# Side-chain recognition between a minibinder and gamma-glutamylcyclotransferase

The target was gamma-glutamylcyclotransferase from Hyphomicrobiales.

Target sequence: MPLHFAYGSNMDAAAMARRCPHSRFLGRARLPRWRFVTLPSGFASVMADNRSSVHGALWDVPVSDIMALDRYEQVGQGLYVKKIIPVLREPFGSAPALVYIGAAANQGAAAPGYLVDILAAAQALELPPAYIGYLSHLLAEQRKGQRG

Starting minibinder sequence: PTIAEQREMNKEHLDWVFAEYGENFTEDQQEKYDQLVDILENSYNSLESVEKFDEILIDLVHSVQQ

The two are predicted to dock like this:
Amino acid sequence: MPLHFAYGSNMDAAAMARRCPHSRFLGRARLPRWRFVTLPSGFASVMADNRSSVHGALWDVPVSDIMALDRYEQVGQGLYVKKIIPVLREPFGSAPALVYIGAAANQGAAAPGYLVDILAAAQALELPPAYIGYLSHLLAEQRKGQRG
Amino acid sequence: PTIAEQREMNKEHLDWVFAEYGENFTEDQQEKYDQLVDILENSYNSLESVEKFDEILIDLVHSVQQ
Repeated sequence: MPLHFAYGSNMDAAAMARRCPHSRFLGRARLPRWRFVTLPSGFASVMADNRSSVHGALWDVPVSDIMALDRYEQVGQGLYVKKIIPVLREPFGSAPALVYIGAAANQGAAAPGYLVDILAAAQALELPPAYIGYLSHLLAEQRKGQRG
Repeated sequence: PTIAEQREMNKEHLDWVFAEYGENFTEDQQEKYDQLVDILENSYNSLESVEKFDEILIDLVHSVQQ
């Protein structure tokens, strides 16, 4: 069954239960050599970056729920492509994971509340403090730009 | 999972990598693939060997997806 690496809204267990009711949380994982970004659409993506990692959740998603996940990523997130990329599981081991990557190459501001929701999910997962700090920094920078 | 279970998952994953990209491996990519096969067959029995496998696998996949 396909594994899904979630770095955005699918890190939220309640949201994932609604979208993919038959999925199972497998634990925390890291996507090495990628960086979390926000897109002009207002949603999240990842970009290749040899010096960064993205942290998130790994899900076992049955084929029946993959169609729902694909619809969500297309309707609510703009154009996303799917890739199979190795992620590193806690406590050890790599796994091939389905990752949704935004097709747009440029960065932009997240939709209102979106980074707040992602930050809350990341905190609930107890992702590494340095990574939570990075997400917090992105939110703070966005708020300065919006007030400014 | 156990190391034995992780070995089976990685064998399936490595087979997929070869099926998807193997026709076009460069000499360096083929060497990395051969190292991964060797580790799975002969030395995948400790956390150190799991981490070594993972490092090479990530390098290979990044290389073929560039």

All structures and binding effects described here were predicted by computation, and none was measured in a laboratory.

## The target's L88 to A95 segment

The first step changed D to N at position 54, in the binder's third helix, and predicted affinity decreased sharply. D54 had rested against target L88 and S94, hydrogen bonding to the backbone and side chain of S94. N54 kept the L88 contact and the side-chain bond but lost the backbone bond, while binder M9 gained contact with target P96. Because the amide is close in size to the carboxylate, the likely cause was the loss of charge or of an oxygen that accepts hydrogen bonds. The starting design remained the parent sequence.

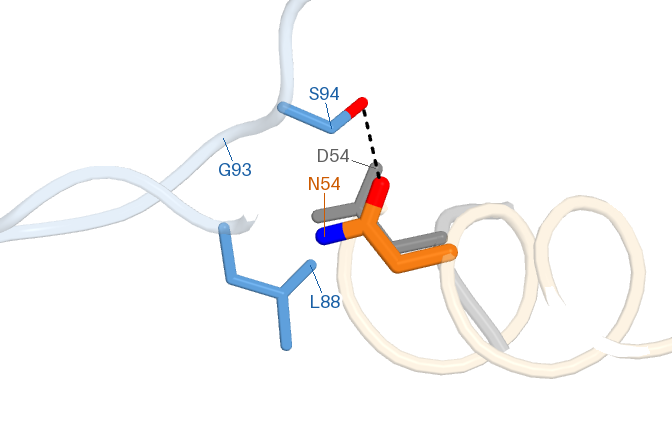
D to N at position 54 beside target L88, G93 and S94, with the old side chain in gray, the new one in orange and target residues in blue. Each close-up shows one of several predicted models, with close polar atoms joined by dashes; a bond that most other predictions lack is treated as absent in the text.

The next step, D to Q at position 54, also underperformed badly in silico. The binder could no longer be placed reliably on the target, so no new contacts could be read. A longer, neutral side chain may have been unable to reproduce the bonding of D54 to target S94.

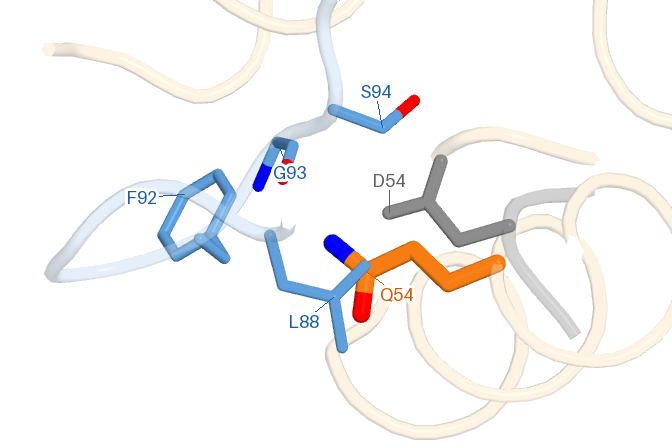
D to Q at position 54, with target L88, F92, G93 and S94.

Changing P to Y at position 1 together with L to F at position 47 was predicted to destabilize the complex. P1 had only grazed target R89 and F92, whereas Y1 lay against R89. F47 met target F92 as the leucine had, but binder Q6 lost its own contact with that ring. The added bulk may have disturbed the fit around F92, although neither mutation could be blamed alone. Both were discarded.

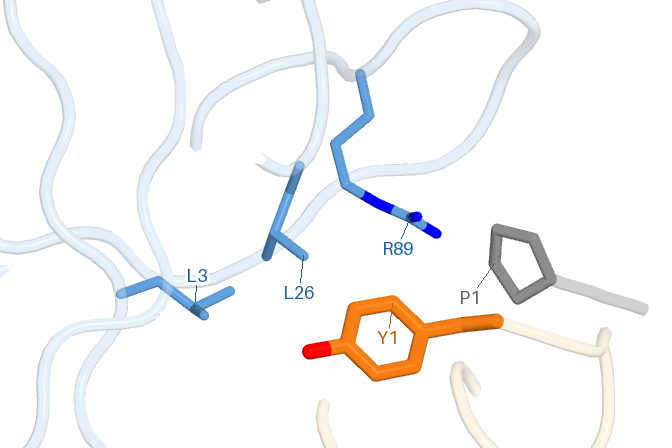
P to Y at position 1, with target L3, L26 and R89.

With M to Q at position 9, in the first helix, predicted affinity was essentially unchanged. Glutamine contacted target A95 just as methionine had, suggesting that a polar side chain of similar length could serve here. Binder Q6 again lost contact with target F92, this time without evident cost. The parent sequence kept M9.

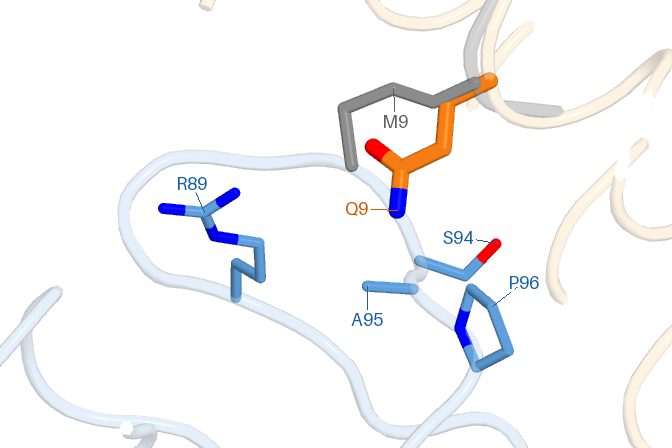
M to Q at position 9, with target R89, S94, A95 and P96.

## The binder's N-terminus

The mutation P to Q at position 1 outperformed the parent sequence in silico and was carried forward. Where proline had made only glancing contact, Q1 lay against target F92 and hydrogen bonded to its backbone. A flexible side chain with an amide tip could plausibly reach a loop that the proline ring could not.

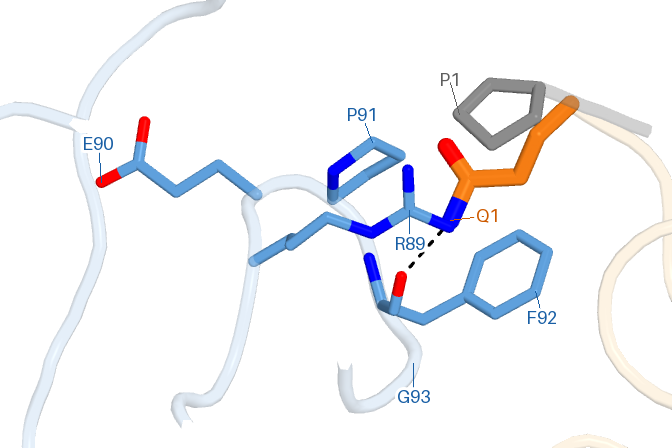
P to Q at position 1, with target residues R89 through G93.

Shortening that side chain, Q to N at position 1, made no appreciable difference to predicted affinity. N1 lost the bond to target F92 and merely brushed R89 and F92. The bond was therefore a doubtful explanation for the previous gain, which may have owed something to removing proline. Q1 stayed.

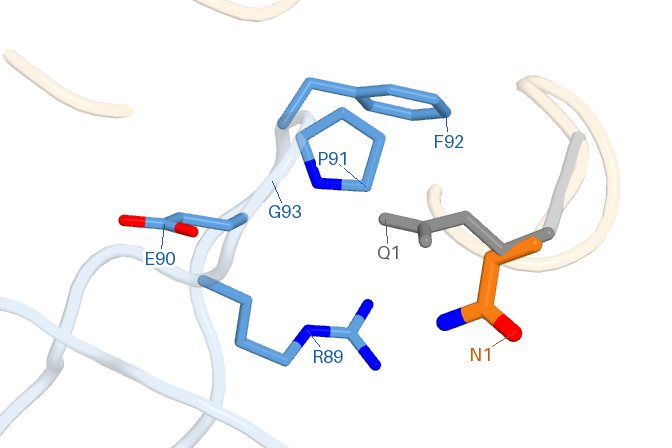
Q to N at position 1, with target residues R89 through G93.

## The target's R33 region and the binder's second helix

A step from D to N at position 59, in the third helix, performed about as well as the parent sequence in silico. The salt bridge to target R33 became a hydrogen bond, and binder Q6 and M9 lost their contacts with target R89. A neutral partner apparently sufficed for R33, in contrast to the same substitution at position 54. D59 was retained.

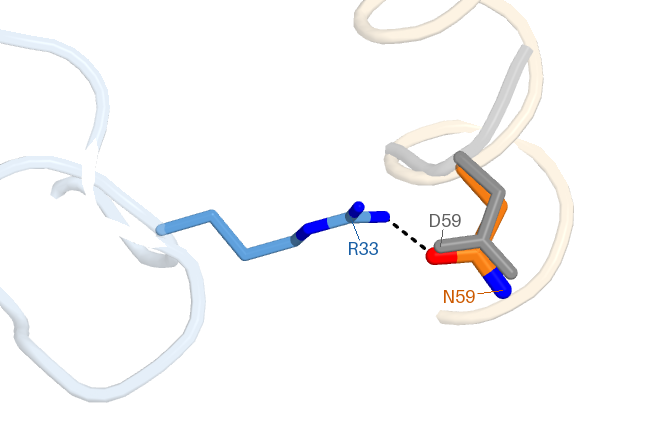
D to N at position 59, with target R33.

One helical turn further on, H to F at position 62 was predicted to stabilize the complex. Histidine had scarcely reached target A48 and N50, but phenylalanine settled against R33 and A48. Its nonpolar ring probably suited the alanine methyl group and the hydrocarbon stretch of the arginine. F62 entered the parent sequence.

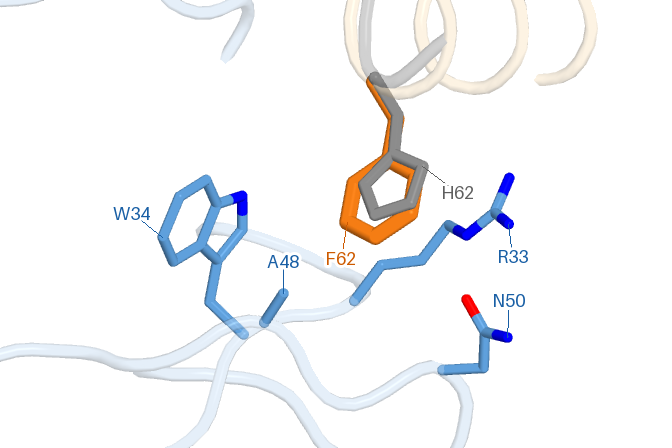
H to F at position 62, with target R33, W34, A48 and N50.

Reversing a charge in the second helix, E to K at position 31, left predicted affinity about where it was. Neither residue made lasting contact with the target, consistent with a position outside the interface. The mutation was not kept.

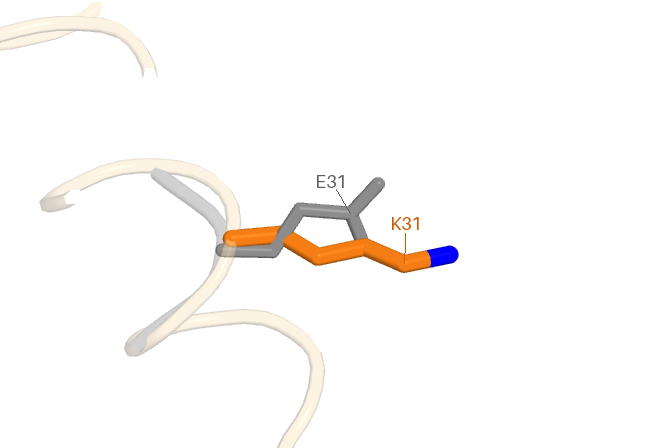
E to K at position 31, with no target residue near enough to be drawn.

## The chain ends and the start of the first helix

The next step combined Q to V at position 1 with Q to Y at position 66, giving what was expected to be a much weaker binder. In the current parent sequence Q1 only skimmed target R89 and F92, and V1 did the same. At the other end, Y66 exchanged a faint contact with target A48 for packing against W34. These contacts did not explain the decline, nor could the two mutations be separated. Neither was adopted.

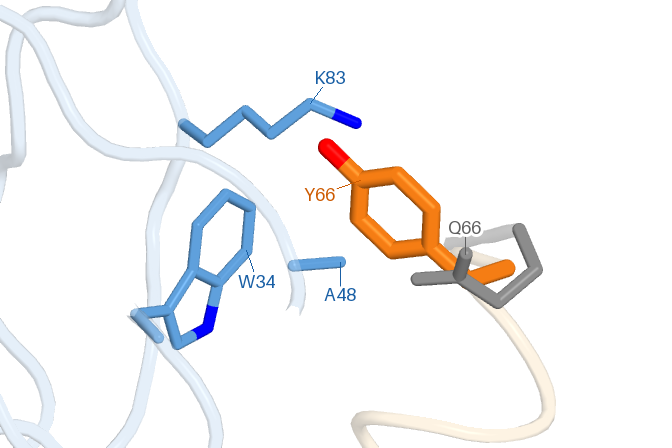
Q to Y at position 66, with target W34, A48 and K83.

When I to A at position 3 was paired with Q to N at position 6, predicted affinity decreased. A3 lost the isoleucine's contact with target F92. N6 still bonded to the backbone of target S94 but gave up the bond to R89 and the packing against F92 and G93. Binder N10 gained a bond to the S94 backbone, and binder M9 lost contact with R89. Together the shorter side chains probably covered the target loop less well, and the pair was dropped.

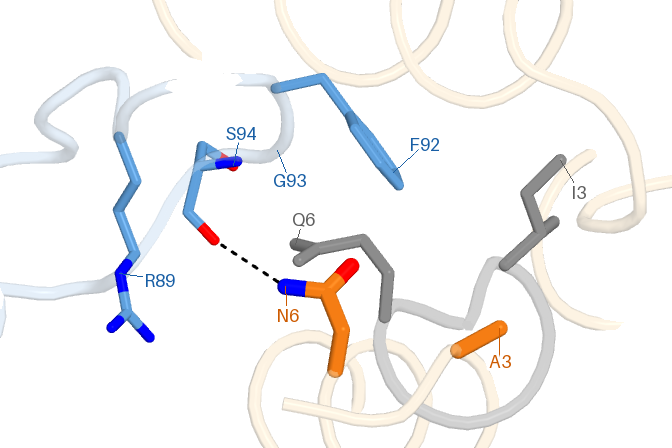
Q to N at position 6 and I to A at position 3, with target R89, F92, G93 and S94.

The mutation N to K at position 10 was predicted to destabilize the complex severely. N10 had hydrogen bonded to target S94, whereas lysine only leaned against it. Binder I3 and Q6 also lost contact with target F92, and Q6 lost its bond to R89. The long, charged side chain seemed to fit poorly and unsettle its neighbors, so N10 remained.

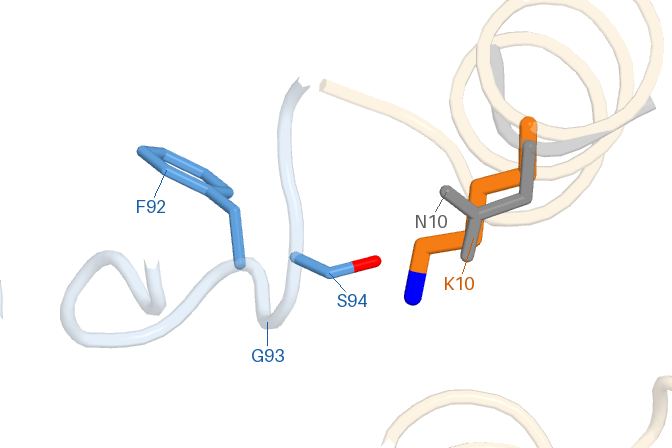
N to K at position 10, with target F92, G93 and S94.

## The binding face of the third helix

Adding a hydroxyl group, F to Y at position 62, produced a design that greatly underperformed in silico. Y62 kept contact with target R33, left A48, packed against W34, I85 and P86, and hydrogen bonded to W34 and the P32 backbone. Elsewhere, binder Q6 and M9 lost contact with target R89, but that loss had been harmless in the step at position 59. The contacts thus offered no clear explanation, though burying the hydroxyl or repositioning the ring may have been costly. F62 was kept.

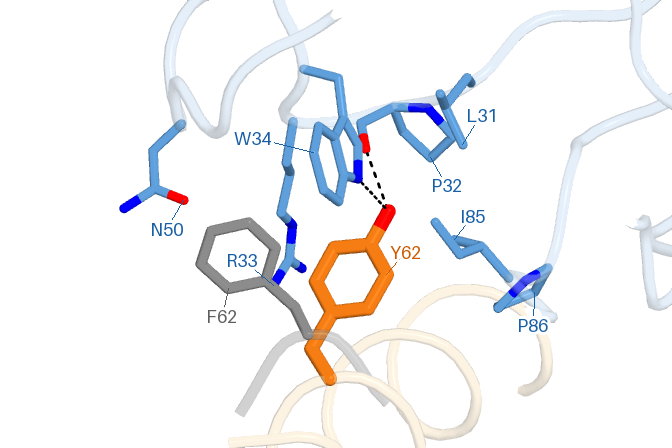
F to Y at position 62, with target residues including P32, R33, W34, I85 and P86.

With D to G at position 54, predicted affinity decreased steeply. Glycine lost the hydrogen bonds to target S94 and hardly touched L88 or S94. Binder Q6 came away from target R89, F92 and G93, and new contacts from binder Q1 to target R89 and binder M9 to target L3 did not compensate. Glycine can also weaken a helix, but the missing carboxylate was the likeliest cause shared by all three replacements. D54 stayed in place.

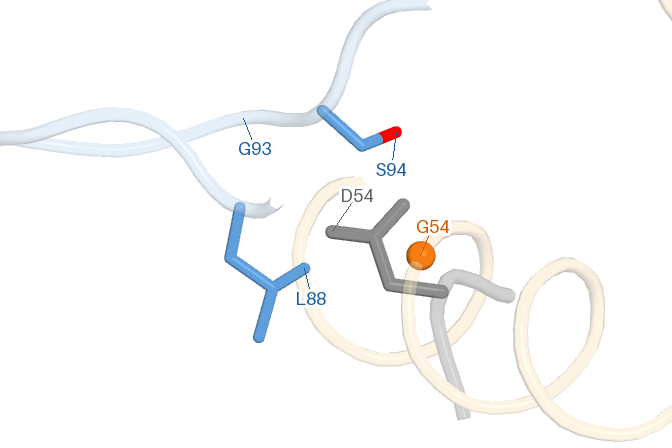
D to G at position 54, with target L88, G93 and S94.

## The target's strands and the F92 loop

Changing H to F at position 13 along with L to I at position 47 gave what was expected to be a stronger binder, and both mutations were carried forward. F13 kept the histidine's contacts with target P86 and P96 and also reached I84, a nonpolar surface well suited to a phenyl ring. I47 stayed against target F92, now joined by binder V50. Binder Q1 gained a bond to target R89, while Q6 lost its contacts with R89 and F92 and M9 lost R89. Better hydrophobic packing at either site could have accounted for the gain.

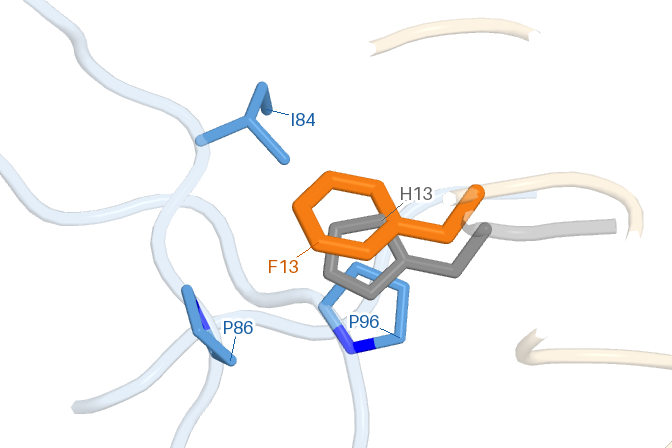
H to F at position 13, with target I84, P86 and P96.

The mutation Q to E at position 6 underperformed this new parent sequence in silico and was set aside. Q6 had lain against target G93 and bonded to the S94 backbone, but E6 made only marginal contact with the region. Binder D54 also lost its bond to that backbone. Glutamate cannot donate a hydrogen bond as glutamine does, and another negative charge near D54 may have disrupted the arrangement.

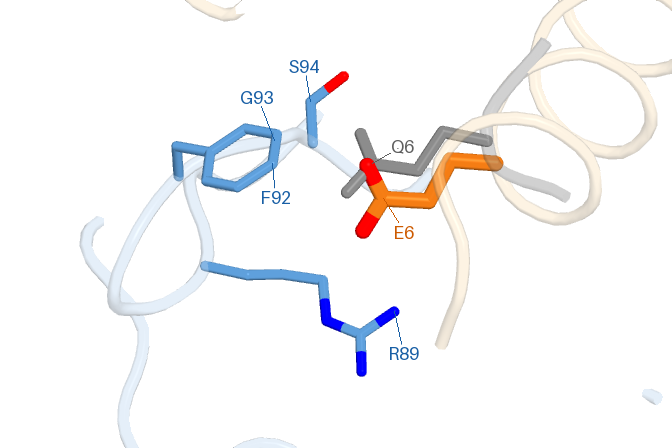
Q to E at position 6, with target R89, F92, G93 and S94.

## The interface as a whole

The best design carried P to Q at position 1, H to F at position 13, L to I at position 47 and H to F at position 62. It far outperformed the starting design in silico, and its interface was predicted with confidence.

Final sequence: QTIAEQREMNKEFLDWVFAEYGENFTEDQQEKYDQLVDILENSYNSIESVEKFDEILIDLVFSVQQ

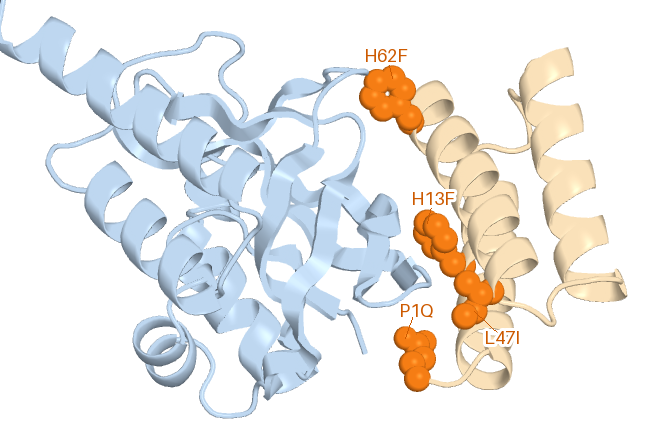
The final complex, with the target in pale blue, the binder in pale orange and side chains that differ from the start as orange spheres.

The predictions favored a precise polar center around target S94, formed by a short carboxylate at binder position 54 and the neutral amides Q6 and N10. Around it they favored nonpolar packing, with F62 against target R33 and A48 and, tested only as a pair, F13 against target I84, P86 and P96 and I47 against F92. Binder I3 and V50 also covered F92. Binder W16, L57, I58 and V61 lined the target's strands and Q65 bonded to the I84 backbone, although these were never varied.

The models tolerated either amide at position 1, glutamine at 9, asparagine at 59 and a charge reversal at 31. They argued against replacing D54, placing glutamate at 6 or lysine at 10, shortening residues 3 and 6 together, or using tyrosine at 62. The pairs Y1 with F47 and V1 with Y66 were also disfavored, even though each brought a new aromatic contact with the target.